# Fitting an antibody to a helix and its neighboring loops on an AraC family regulator

A surface that mixes greasy side chains, charges and exposed backbone poses a difficult chemical problem: a binder must cover the nonpolar parts without depriving the polar ones of partners. Such a site, built from helices and loops, was the target here, on an AraC family transcriptional regulator from Escherichia coli. Binding was never measured, and every structure and effect below came from computational prediction.

Target sequence: MFMSDSCLRKQLSKENLTFKKIMLDIKMKHASLFLRTTDKNIDEISCLVGFNSTSYFIKVFKEYYNTTPKKYNGIYSITQSTLP

Starting antibody Fv: VH: EVKLHQSGAELVNPGASVKISCKAPGYLSDNRYMEWVKQRPGHGLEWIGEIFVSSGITNYNEKFKDKATFTADTSSNTAYMQLSSLTSDDSAVYYCAKPGPRYWGQGTTVTVSS VL: DIELTQSPSSMYASLGERVTITCKASQDIIAFVNWFQQKPGKSPKTLIYHTSNLADGVPSRFSGSGSGQDYSLIISSLEFEDMGIYYCLQLTEIPFTFGGGTKLELK

A model of the two together, with the target as the first chain:
């Protein structure tokens, strides 16, 4: 009759992970554009893209782009890939 | 704040080349782009491209990739744009600018004689 | 290339009037729009960056808004010094592209 509690929790967890991936892609695209197009410092950019900690933002950015925000030099083109 | 100072007006013959300078004291060592923009009367503004000064990496608008060449000299805090094979369509005011752009140079007028 | 269509292409307005200039993009540009003012014989001056952020030294009568494909520059109360040509610029993908401009003249 109804989906089991275990099955429902699995489905909701899967949808939550997909949403987090989409939000990360958006945040990282916006961060890269702020770095290229403004004079904003890293603290300001981290706040604008929704991070509570600049150090955590730098870690996530580095994992995503394989370079720090400070060293970012435009090698990474603005992706045309659909944000999932 | 940092001011961008461009080289003076150029009157040149068709087929020649011109090299426009953009002096940016204190800026070019900051791992930032220098943007280049073209303006013809009645044709608005066109983005030519940009150079990442510390590495020399460039991004050109495809429209200008065979027309413009960007270079930079960090020791003199100067970015350059060379325009080659000049025609009347190249007669324009050319600007350098910080990214965004946020601060613009005063412009360099290039006039290609007939 | 992303096309930006500015409206109107030119207009006359009276001192103290509220002026709205629009910029419509051919695709979503996710708020990466800057606005510029150019007075005759001068280089462009940046007014607004990232849709709504006022650049340093720009009077508070200037503001920006929008999302998706539709963006606006607003002058709440026109002053004599505001005459000139206004441009929008998208910064989401290369080549970066400008709108065609809006010439604002005093009535």
């Amino acid at each position: 009759m109804f989906m089991s509690d275990s099955c429902l929790r699995k489905q909701l967890s899967k949808e939550n992970l997909t949403f987090k991936k989409i939000m990360l892609d958006i945040k990282m695209k916006h961060a890269s554009l702020f770095l290229r197009t403004t004079d904003k410092n890293i603290d300001e950019i981290s706040c604008l893209v929704g991070f509570n900690s600049t150090s955590y933002f730098i870690k996530v950015f580095k994992e995503y782009y394989n370079t720090t925000p400070k060293k970012y030099n435009g090698i990474y083109s603005i992706t045309q890939s659909t944000l999932p | 704040e940092v001011k961008l100072h461009q080289s003076g007006a150029e009157l040149v013959n068709p087929g020649a080349s011109v090299k426009i300078s953009c002096k940016a004291p204190g800026y070019l060592s900051d791992n930032r782009y220098m943007e280049w923009v073209k303006q013809r009367p009645g044709h608005g503004l066109e983005w030519i491209g940009e150079i990442f000064v510390s590495s020399g990496i460039t991004n050109y608008n495809e429209k200008f990739k065979d027309k413009a060449t960007f270079t930079a000299d960090t020791s003199s805090n100067t970015a350059y744009m060379q325009l080659s094979s000049l025609t009347s369509d190249d007669s324009a005011v050319y600007y350098c600018a910080k990214p965004g752009p946020r601060y613009w140079g005063q412009g360099t007028t290039v006039t290609v004689s007939s | 290339d992303i096309e930006l269509t500015q409206s109107p292409s030119s207009m006359y307005a009276s001192l103290g009037e509220r002026v709205t200039i629009t910029c419509k993009a051919s695709q979503d540009i996710i708020a990466f729009v800057n606005w510029f003012q150019q007075k005759p014989g001068k280089s462009p001056k940046t007014l607004i960056y990232h849709t709504s952020n006022l650049a340093d030294g720009v009077p508070s009568r200037f503001s920006g808004s929008g999302s998706g494909q539709d963006y606006s520059l607003i002058i709440s109360s026109l002053e004599f010094e505001d005459m000139g040509i206004y441009y929008c610029l998208q910064l989401t993908e290369i080549p970066f592209t400008f709108g065609g401009g809006t010439k604002l003249e005093l009535k």

Residues were numbered sequentially along each chain, not by an antibody convention. At the start, the light chain covered the target's helix around Leu33 and Phe34, while the heavy chain formed salt bridges with target Arg36 and Asp39 and met the loop around Asn73. Each mutant was built on, and compared with, the best design so far, called the working design.

## Heavy-chain I57V + P99M

Heavy-chain Ile57, in CDR-H2, had rested on target Ile75, and Pro99, in CDR-H3, on target Thr37. The mutant was predicted to bind more tightly and became the working design.

Val57 had no steady contact, Met99 only grazed Thr37, and heavy-chain Gly100 lost its backbone hydrogen bond to that threonine. These losses did not explain the gain.

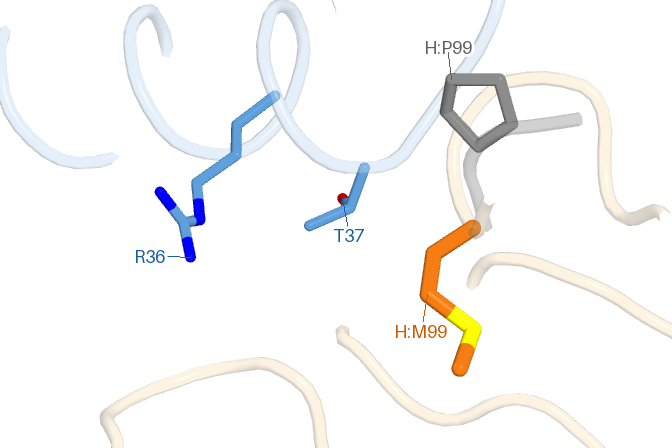
Heavy-chain P99M near target Arg36 and Thr37, with the old side chain gray, the new one orange and target residues blue. Only one of the repeated predictions is pictured each time, with dashes for its possible hydrogen bonds; a bond that most other predictions lack is treated as absent in the text.

## Heavy-chain R32G + light-chain F32L

Heavy-chain Arg32, in CDR-H1, had hydrogen-bonded to the backbone of target Leu35 and Thr38. Light-chain Phe32, in CDR-L1, had covered target Leu33 and Phe34.

Predicted binding was far weaker, and the mutant could not be docked reliably. Losing the arginine's hydrogen-bond donors, the broad aromatic ring, or both was the likely cause.

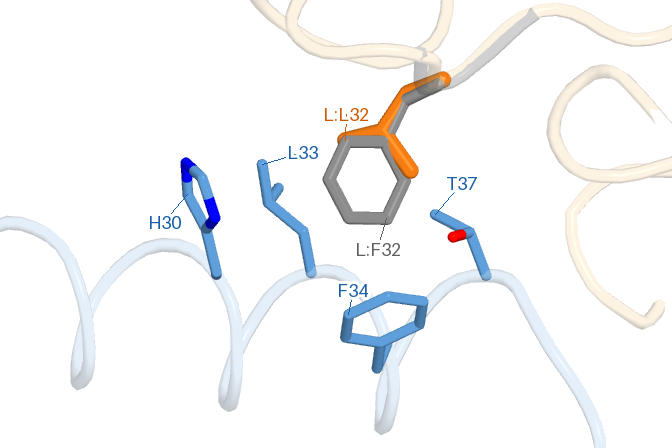
Light-chain F32L overlaid on the earlier pose, beside target His30, Leu33 and Phe34.

## Heavy-chain Y33E + light-chain T92D

Heavy-chain Tyr33 had lain against target Arg36, while light-chain Thr92, in CDR-L3, had brushed target Lys29 and Leu33. The mutant was predicted to bind far more weakly, with no trustworthy pose.

Acids might seem natural partners for arginine and lysine, but they are costly to strip of water, and glutamate could not reproduce a tyrosine's flat packing face.

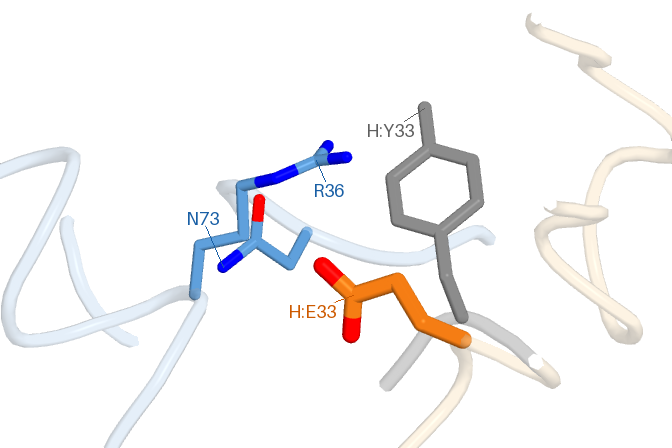
Heavy-chain Y33E overlaid on the earlier pose, near target Arg36 and Asn73.

## Heavy-chain E50Q

Heavy-chain Glu50, in CDR-H2, had formed a salt bridge with target Arg36. With glutamine there, the antibody was predicted to bind more weakly, and its placement became uncertain.

Glutamine keeps nearly the same shape but is neutral, so this single edit suggested that the charge itself mattered.

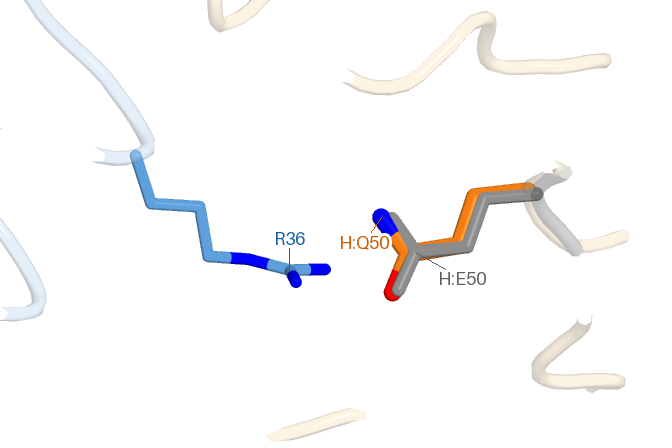
Heavy-chain E50Q overlaid on the earlier pose, facing target Arg36.

## Heavy-chain E35P + F52A + light-chain F32G

Heavy-chain Glu35 had sat at the edge of target Arg36, heavy-chain Phe52 against target Asn73, and light-chain Phe32 against target Leu33 and Phe34. Far weaker binding was predicted.

No dependable pose emerged. The edits removed aromatic surface from both chains and introduced a proline that could distort the backbone, and any of these might have been responsible.

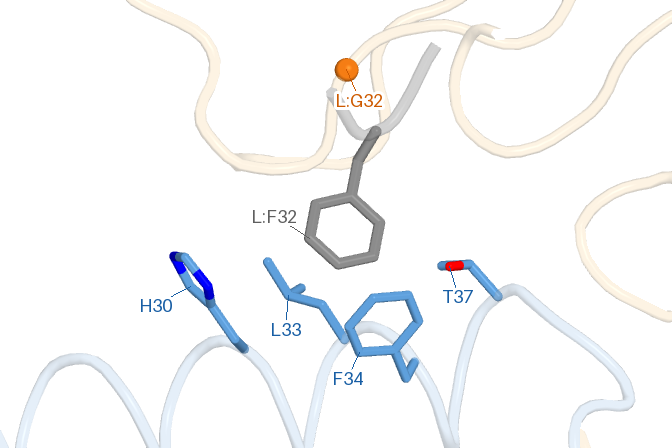
Light-chain F32G overlaid on the earlier pose, near target His30, Leu33 and Phe34.

## Light-chain T92Y + I94L

In CDR-L3, light-chain Thr92 had only skimmed target Lys29 and Leu33, and Ile94 target Arg36. This mutant was predicted to bind more tightly, and both edits were carried forward.

Tyr92 settled on Lys29 and Leu33, and Leu94 reached target Ile78. Heavy-chain Val57 also met target Gly74, and heavy-chain Asn59 hydrogen-bonded to target Ser77. A fuller hold on that loop plausibly helped, though the edits' shares could not be separated here.

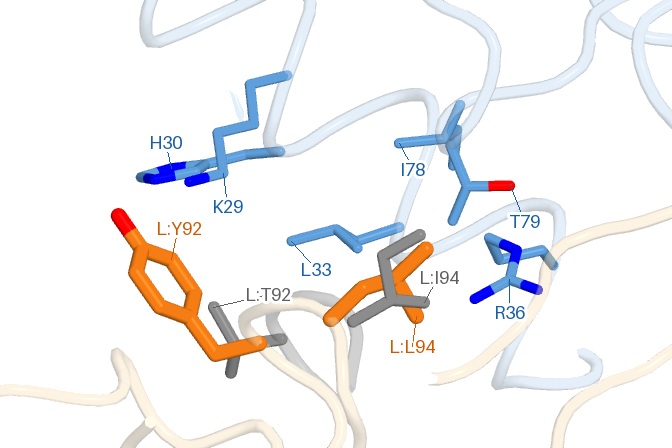
Light-chain T92Y + I94L, with the old binder overlaid on the new pose, near target Lys29, Leu33, Arg36 and Ile78.

## Heavy-chain D30R + light-chain I30L

Heavy-chain Asp30 had made no lasting target contact, whereas light-chain Ile30 had leaned on target His30. The pair was predicted to weaken binding.

Arg30 found no partner and Leu30 stayed on His30, but the pose shifted, losing the recently gained contacts with target Gly74, Ser77 and Ile78. That retreat probably accounted for the drop.

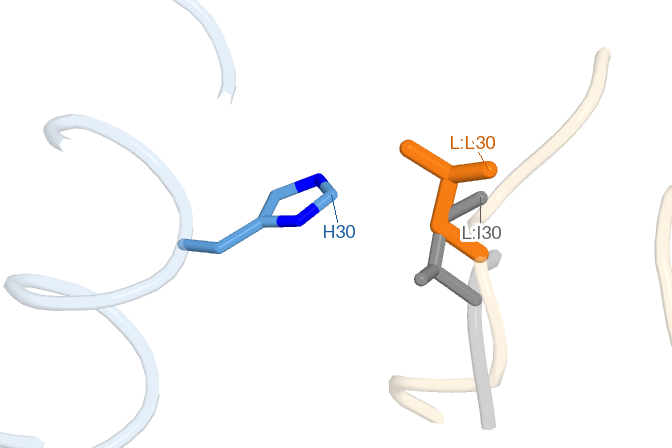
Light-chain I30L beside target His30.

## Heavy-chain F52V + light-chain L91F

Heavy-chain Phe52 had covered target Asn73 and Gly74, and light-chain Leu91 had fitted against target Thr37. The mutant was predicted to bind far more weakly.

Val52 fell short of the target, while Phe91 stayed on Thr37. The pose moved, gaining a salt bridge from heavy-chain Glu35 to target Arg36 but losing contacts with Gly74, Ser77 and Ile78. The new ion pair apparently could not compensate.

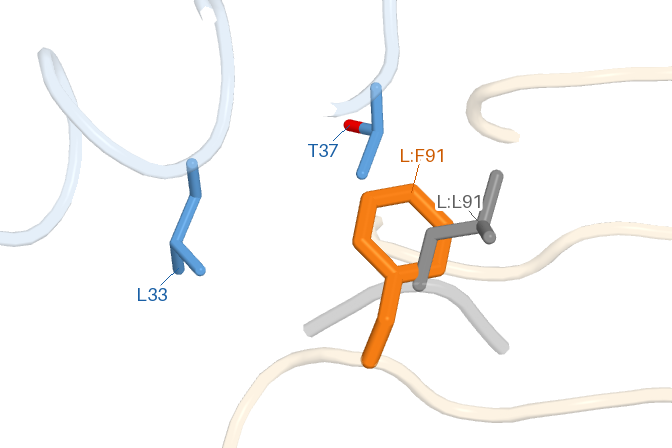
Light-chain L91F near target Leu33 and Thr37.

## Heavy-chain V53L + light-chain I30L + F96Y

Heavy-chain Val53 had stayed clear of the target, light-chain Ile30 had touched target His30, and light-chain Phe96 had just reached target Arg36. Tighter binding was predicted, so all three edits entered the working design.

Tyr96 now hydrogen-bonded to Arg36, while Leu30 kept the His30 contact and Leu53 made none. A hydroxyl accepting a hydrogen bond from the arginine was the most visible explanation, but F96Y was not tested alone.

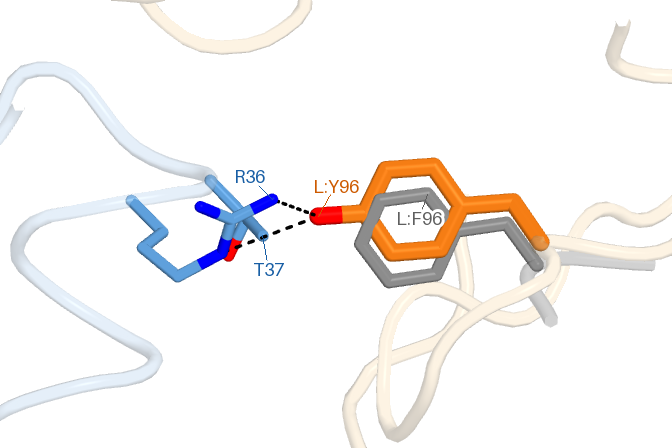
Light-chain F96Y near target Arg36 and Thr37.

## Heavy-chain D30R

Heavy-chain Asp30, still without a steady target contact, was now changed on its own. The mutant was predicted to bind more weakly.

Arg30 made no steady contact either, yet its neighbors suffered: heavy-chain Asn31 lost hydrogen bonds to target Lys70 and Asn73, and Arg32 lost its bond to target Leu35. Reversing the charge may have disturbed CDR-H1, which could also account for the earlier D30R result.

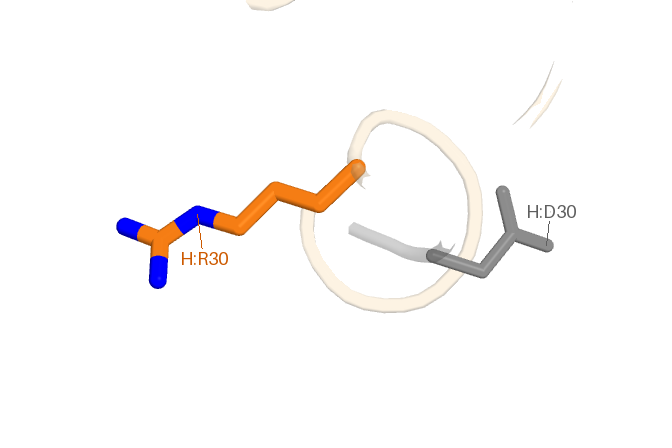
Heavy-chain D30R, with no target residue close enough to be drawn.

## Heavy-chain Y33H + light-chain L91F

Heavy-chain Tyr33 had packed against target Arg36 and Asn73 and hydrogen-bonded to the Gly74 backbone. Light-chain Leu91 had rested on target Thr37.

Predicted binding fell sharply, and the complex could not be placed with confidence. Histidine was probably too short to replace tyrosine's hydroxyl, and phenylalanine may have crowded Thr37.

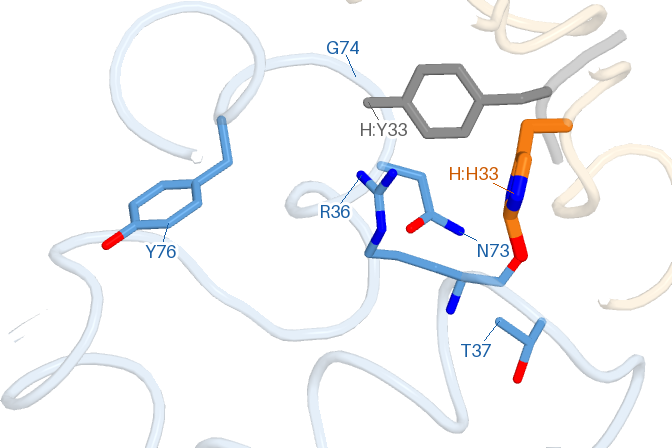
Heavy-chain Y33H near target Arg36, Asn73 and Gly74.

## Light-chain F32Y + N53S

Light-chain Phe32 had nestled among target His30, Leu33 and Phe34, while Asn53, in CDR-L2, had grazed target Lys40. These edits were predicted to make binding far weaker.

Tyr32 kept the packing and added a hydrogen bond to His30. Ser53 lost touch with the target, and heavy-chain Asn31 lost its bond to Lys70. Such modest changes did not readily explain so large a drop.

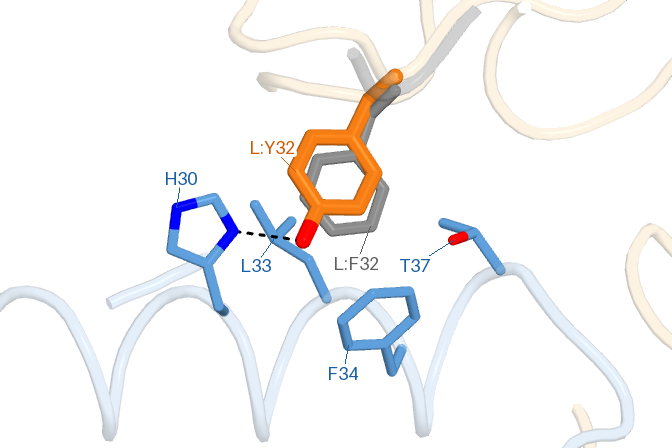
Light-chain F32Y among target His30, Leu33 and Phe34.

## Light-chain Y49T + L91F

Light-chain Tyr49, a framework residue, had lightly touched target Thr38, Asp39 and Lys40, and Leu91 had sat on Thr37. The mutant was predicted to bind much more weakly.

Thr49 no longer reached the target, Phe91 remained on Thr37, and heavy-chain hydrogen bonds to Lys70 and Leu35 disappeared. Every mutant carrying L91F had fared badly, suggesting limited room there, although it always came with another edit.

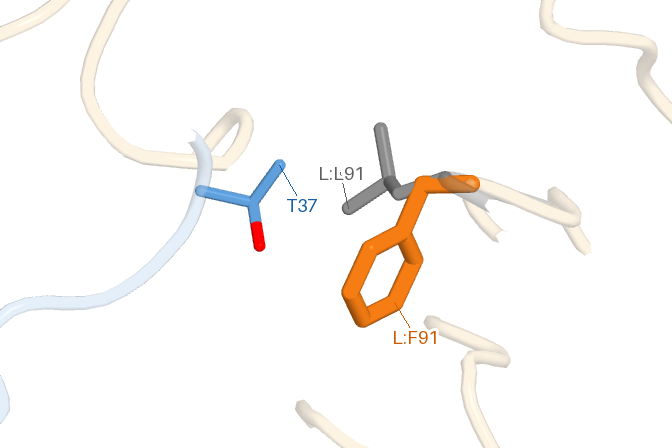
Light-chain L91F against target Thr37.

## Heavy-chain S55D + light-chain L94F

Heavy-chain Ser55 had hydrogen-bonded to the backbone of target Gly74, and light-chain Leu94 had packed against target Ile78. The prediction was for far weaker binding, without a reliable pose.

Aspartate cannot normally donate a hydrogen bond as serine does, and a rigid phenyl ring may have fitted Ile78 poorly. Either could have dislodged the loop.

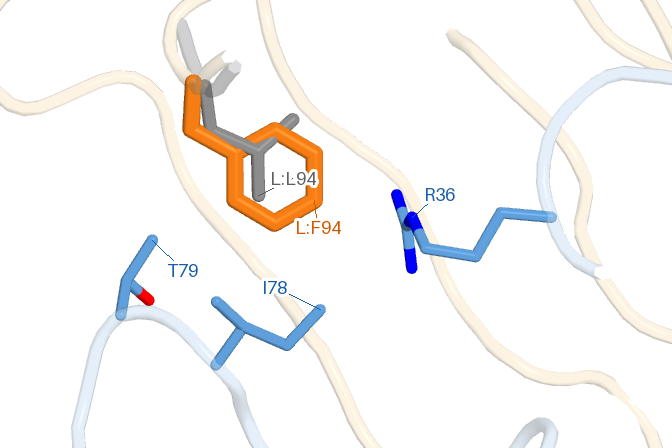
Light-chain L94F overlaid on the earlier pose, near target Arg36, Ile78 and Thr79.

## Heavy-chain Y33W + F52W

Heavy-chain Tyr33 and Phe52 had both met target Asn73 and Gly74, with Tyr33 also lying on Arg36. The double tryptophan mutant was predicted to bind far more weakly.

Trp52 preserved its position's contacts, but Trp33 kept only Arg36, and heavy-chain Asn31 and Arg32 lost hydrogen bonds to the target. Extra aromatic bulk seemed a poor substitute for tyrosine's fit and hydroxyl.

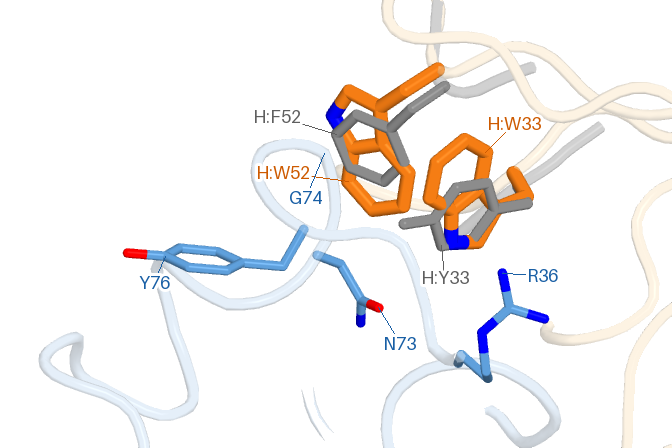
Heavy-chain Y33W + F52W near target Arg36, Asn73 and Gly74.

## Light-chain Y92T

Light-chain Tyr92 had packed against target Lys29 and Leu33, and this edit restored the original threonine. The mutant was predicted to bind more tightly and became the working design.

Thr92 made only glancing contact with those residues, so local packing did not explain the improvement. In hindsight, I94L may have driven the earlier gain, although other positions had changed since then.

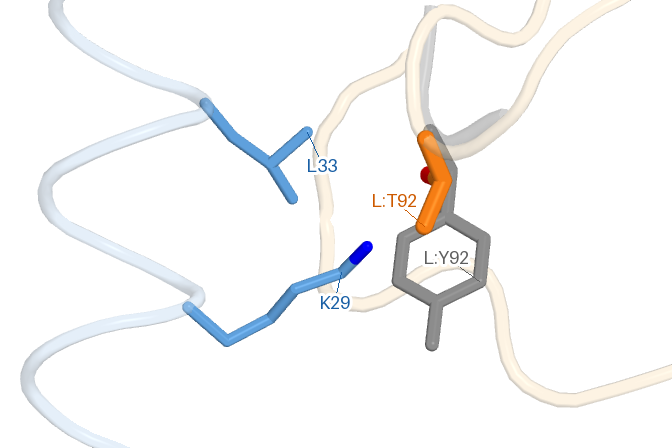
Light-chain Y92T near target Lys29 and Leu33.

## Heavy-chain V57I + light-chain Y96H

Heavy-chain Val57 had sat against target Gly74 and Ser77, and light-chain Tyr96 had hydrogen-bonded to target Arg36. Much weaker binding was predicted for this mutant.

Ile57 moved onto target Ile75, and His96 scarcely reached Arg36. Heavy-chain Thr58 and Asn59 lost their hydrogen bonds to Ser77. A new salt bridge from light-chain Glu93 to target Lys29 apparently could not offset these losses.

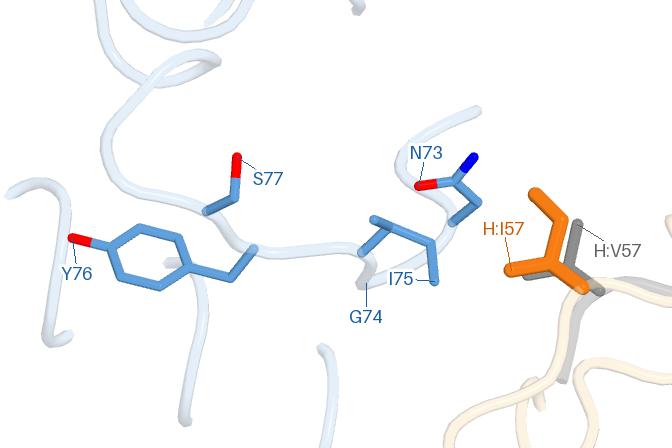
Heavy-chain V57I beside target Gly74, Ile75 and Ser77.

## The final design and what the target favored

The best design was the one produced by light-chain Y92T. It carried heavy-chain V53L + I57V + P99M and light-chain I30L + I94L + F96Y, and was predicted to bind far more tightly than the starting antibody, with a confidently modelled interface.

Final sequence: VH: EVKLHQSGAELVNPGASVKISCKAPGYLSDNRYMEWVKQRPGHGLEWIGEIFLSSGVTNYNEKFKDKATFTADTSSNTAYMQLSSLTSDDSAVYYCAKMGPRYWGQGTTVTVSS VL: DIELTQSPSSMYASLGERVTITCKASQDILAFVNWFQQKPGKSPKTLIYHTSNLADGVPSRFSGSGSGQDYSLIISSLEFEDMGIYYCLQLTELPYTFGGGTKLELK

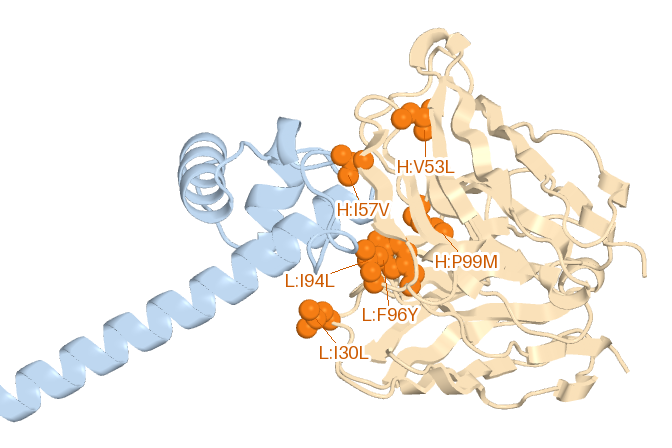
The whole final complex, with the target pale blue, the binder pale orange and side chains that differ from the start as orange spheres.

The predictions favored surrounding target Arg36 with an acid at heavy-chain 50 and tyrosines at heavy-chain 33 and light-chain 96. Along the target's helix, they favored light-chain Phe32 on His30, Leu33 and Phe34, and light-chain Leu91 on Thr37. Heavy-chain Arg32 supplied donors to exposed target backbone, and heavy-chain Arg102 paired with Asp39.

The target loop from Asn73 to Gln80 was best served by close packing from heavy-chain Phe52 and Val57 and light-chain Leu94, with hydrogen bonds from the small polar heavy-chain residues Ser55, Thr58 and Asn59.

The clearest things to avoid, each tested alone, were neutralizing heavy-chain Glu50, placing arginine at heavy-chain 30, and keeping tyrosine in place of threonine at light-chain 92. Combined edits also argued, less directly, against replacing heavy-chain Tyr33, heavy-chain Phe52 or light-chain Phe32, and against phenylalanine at light-chain 91 or 94. Overall, the predictions favored a precise fit with well-placed polar partners over added bulk.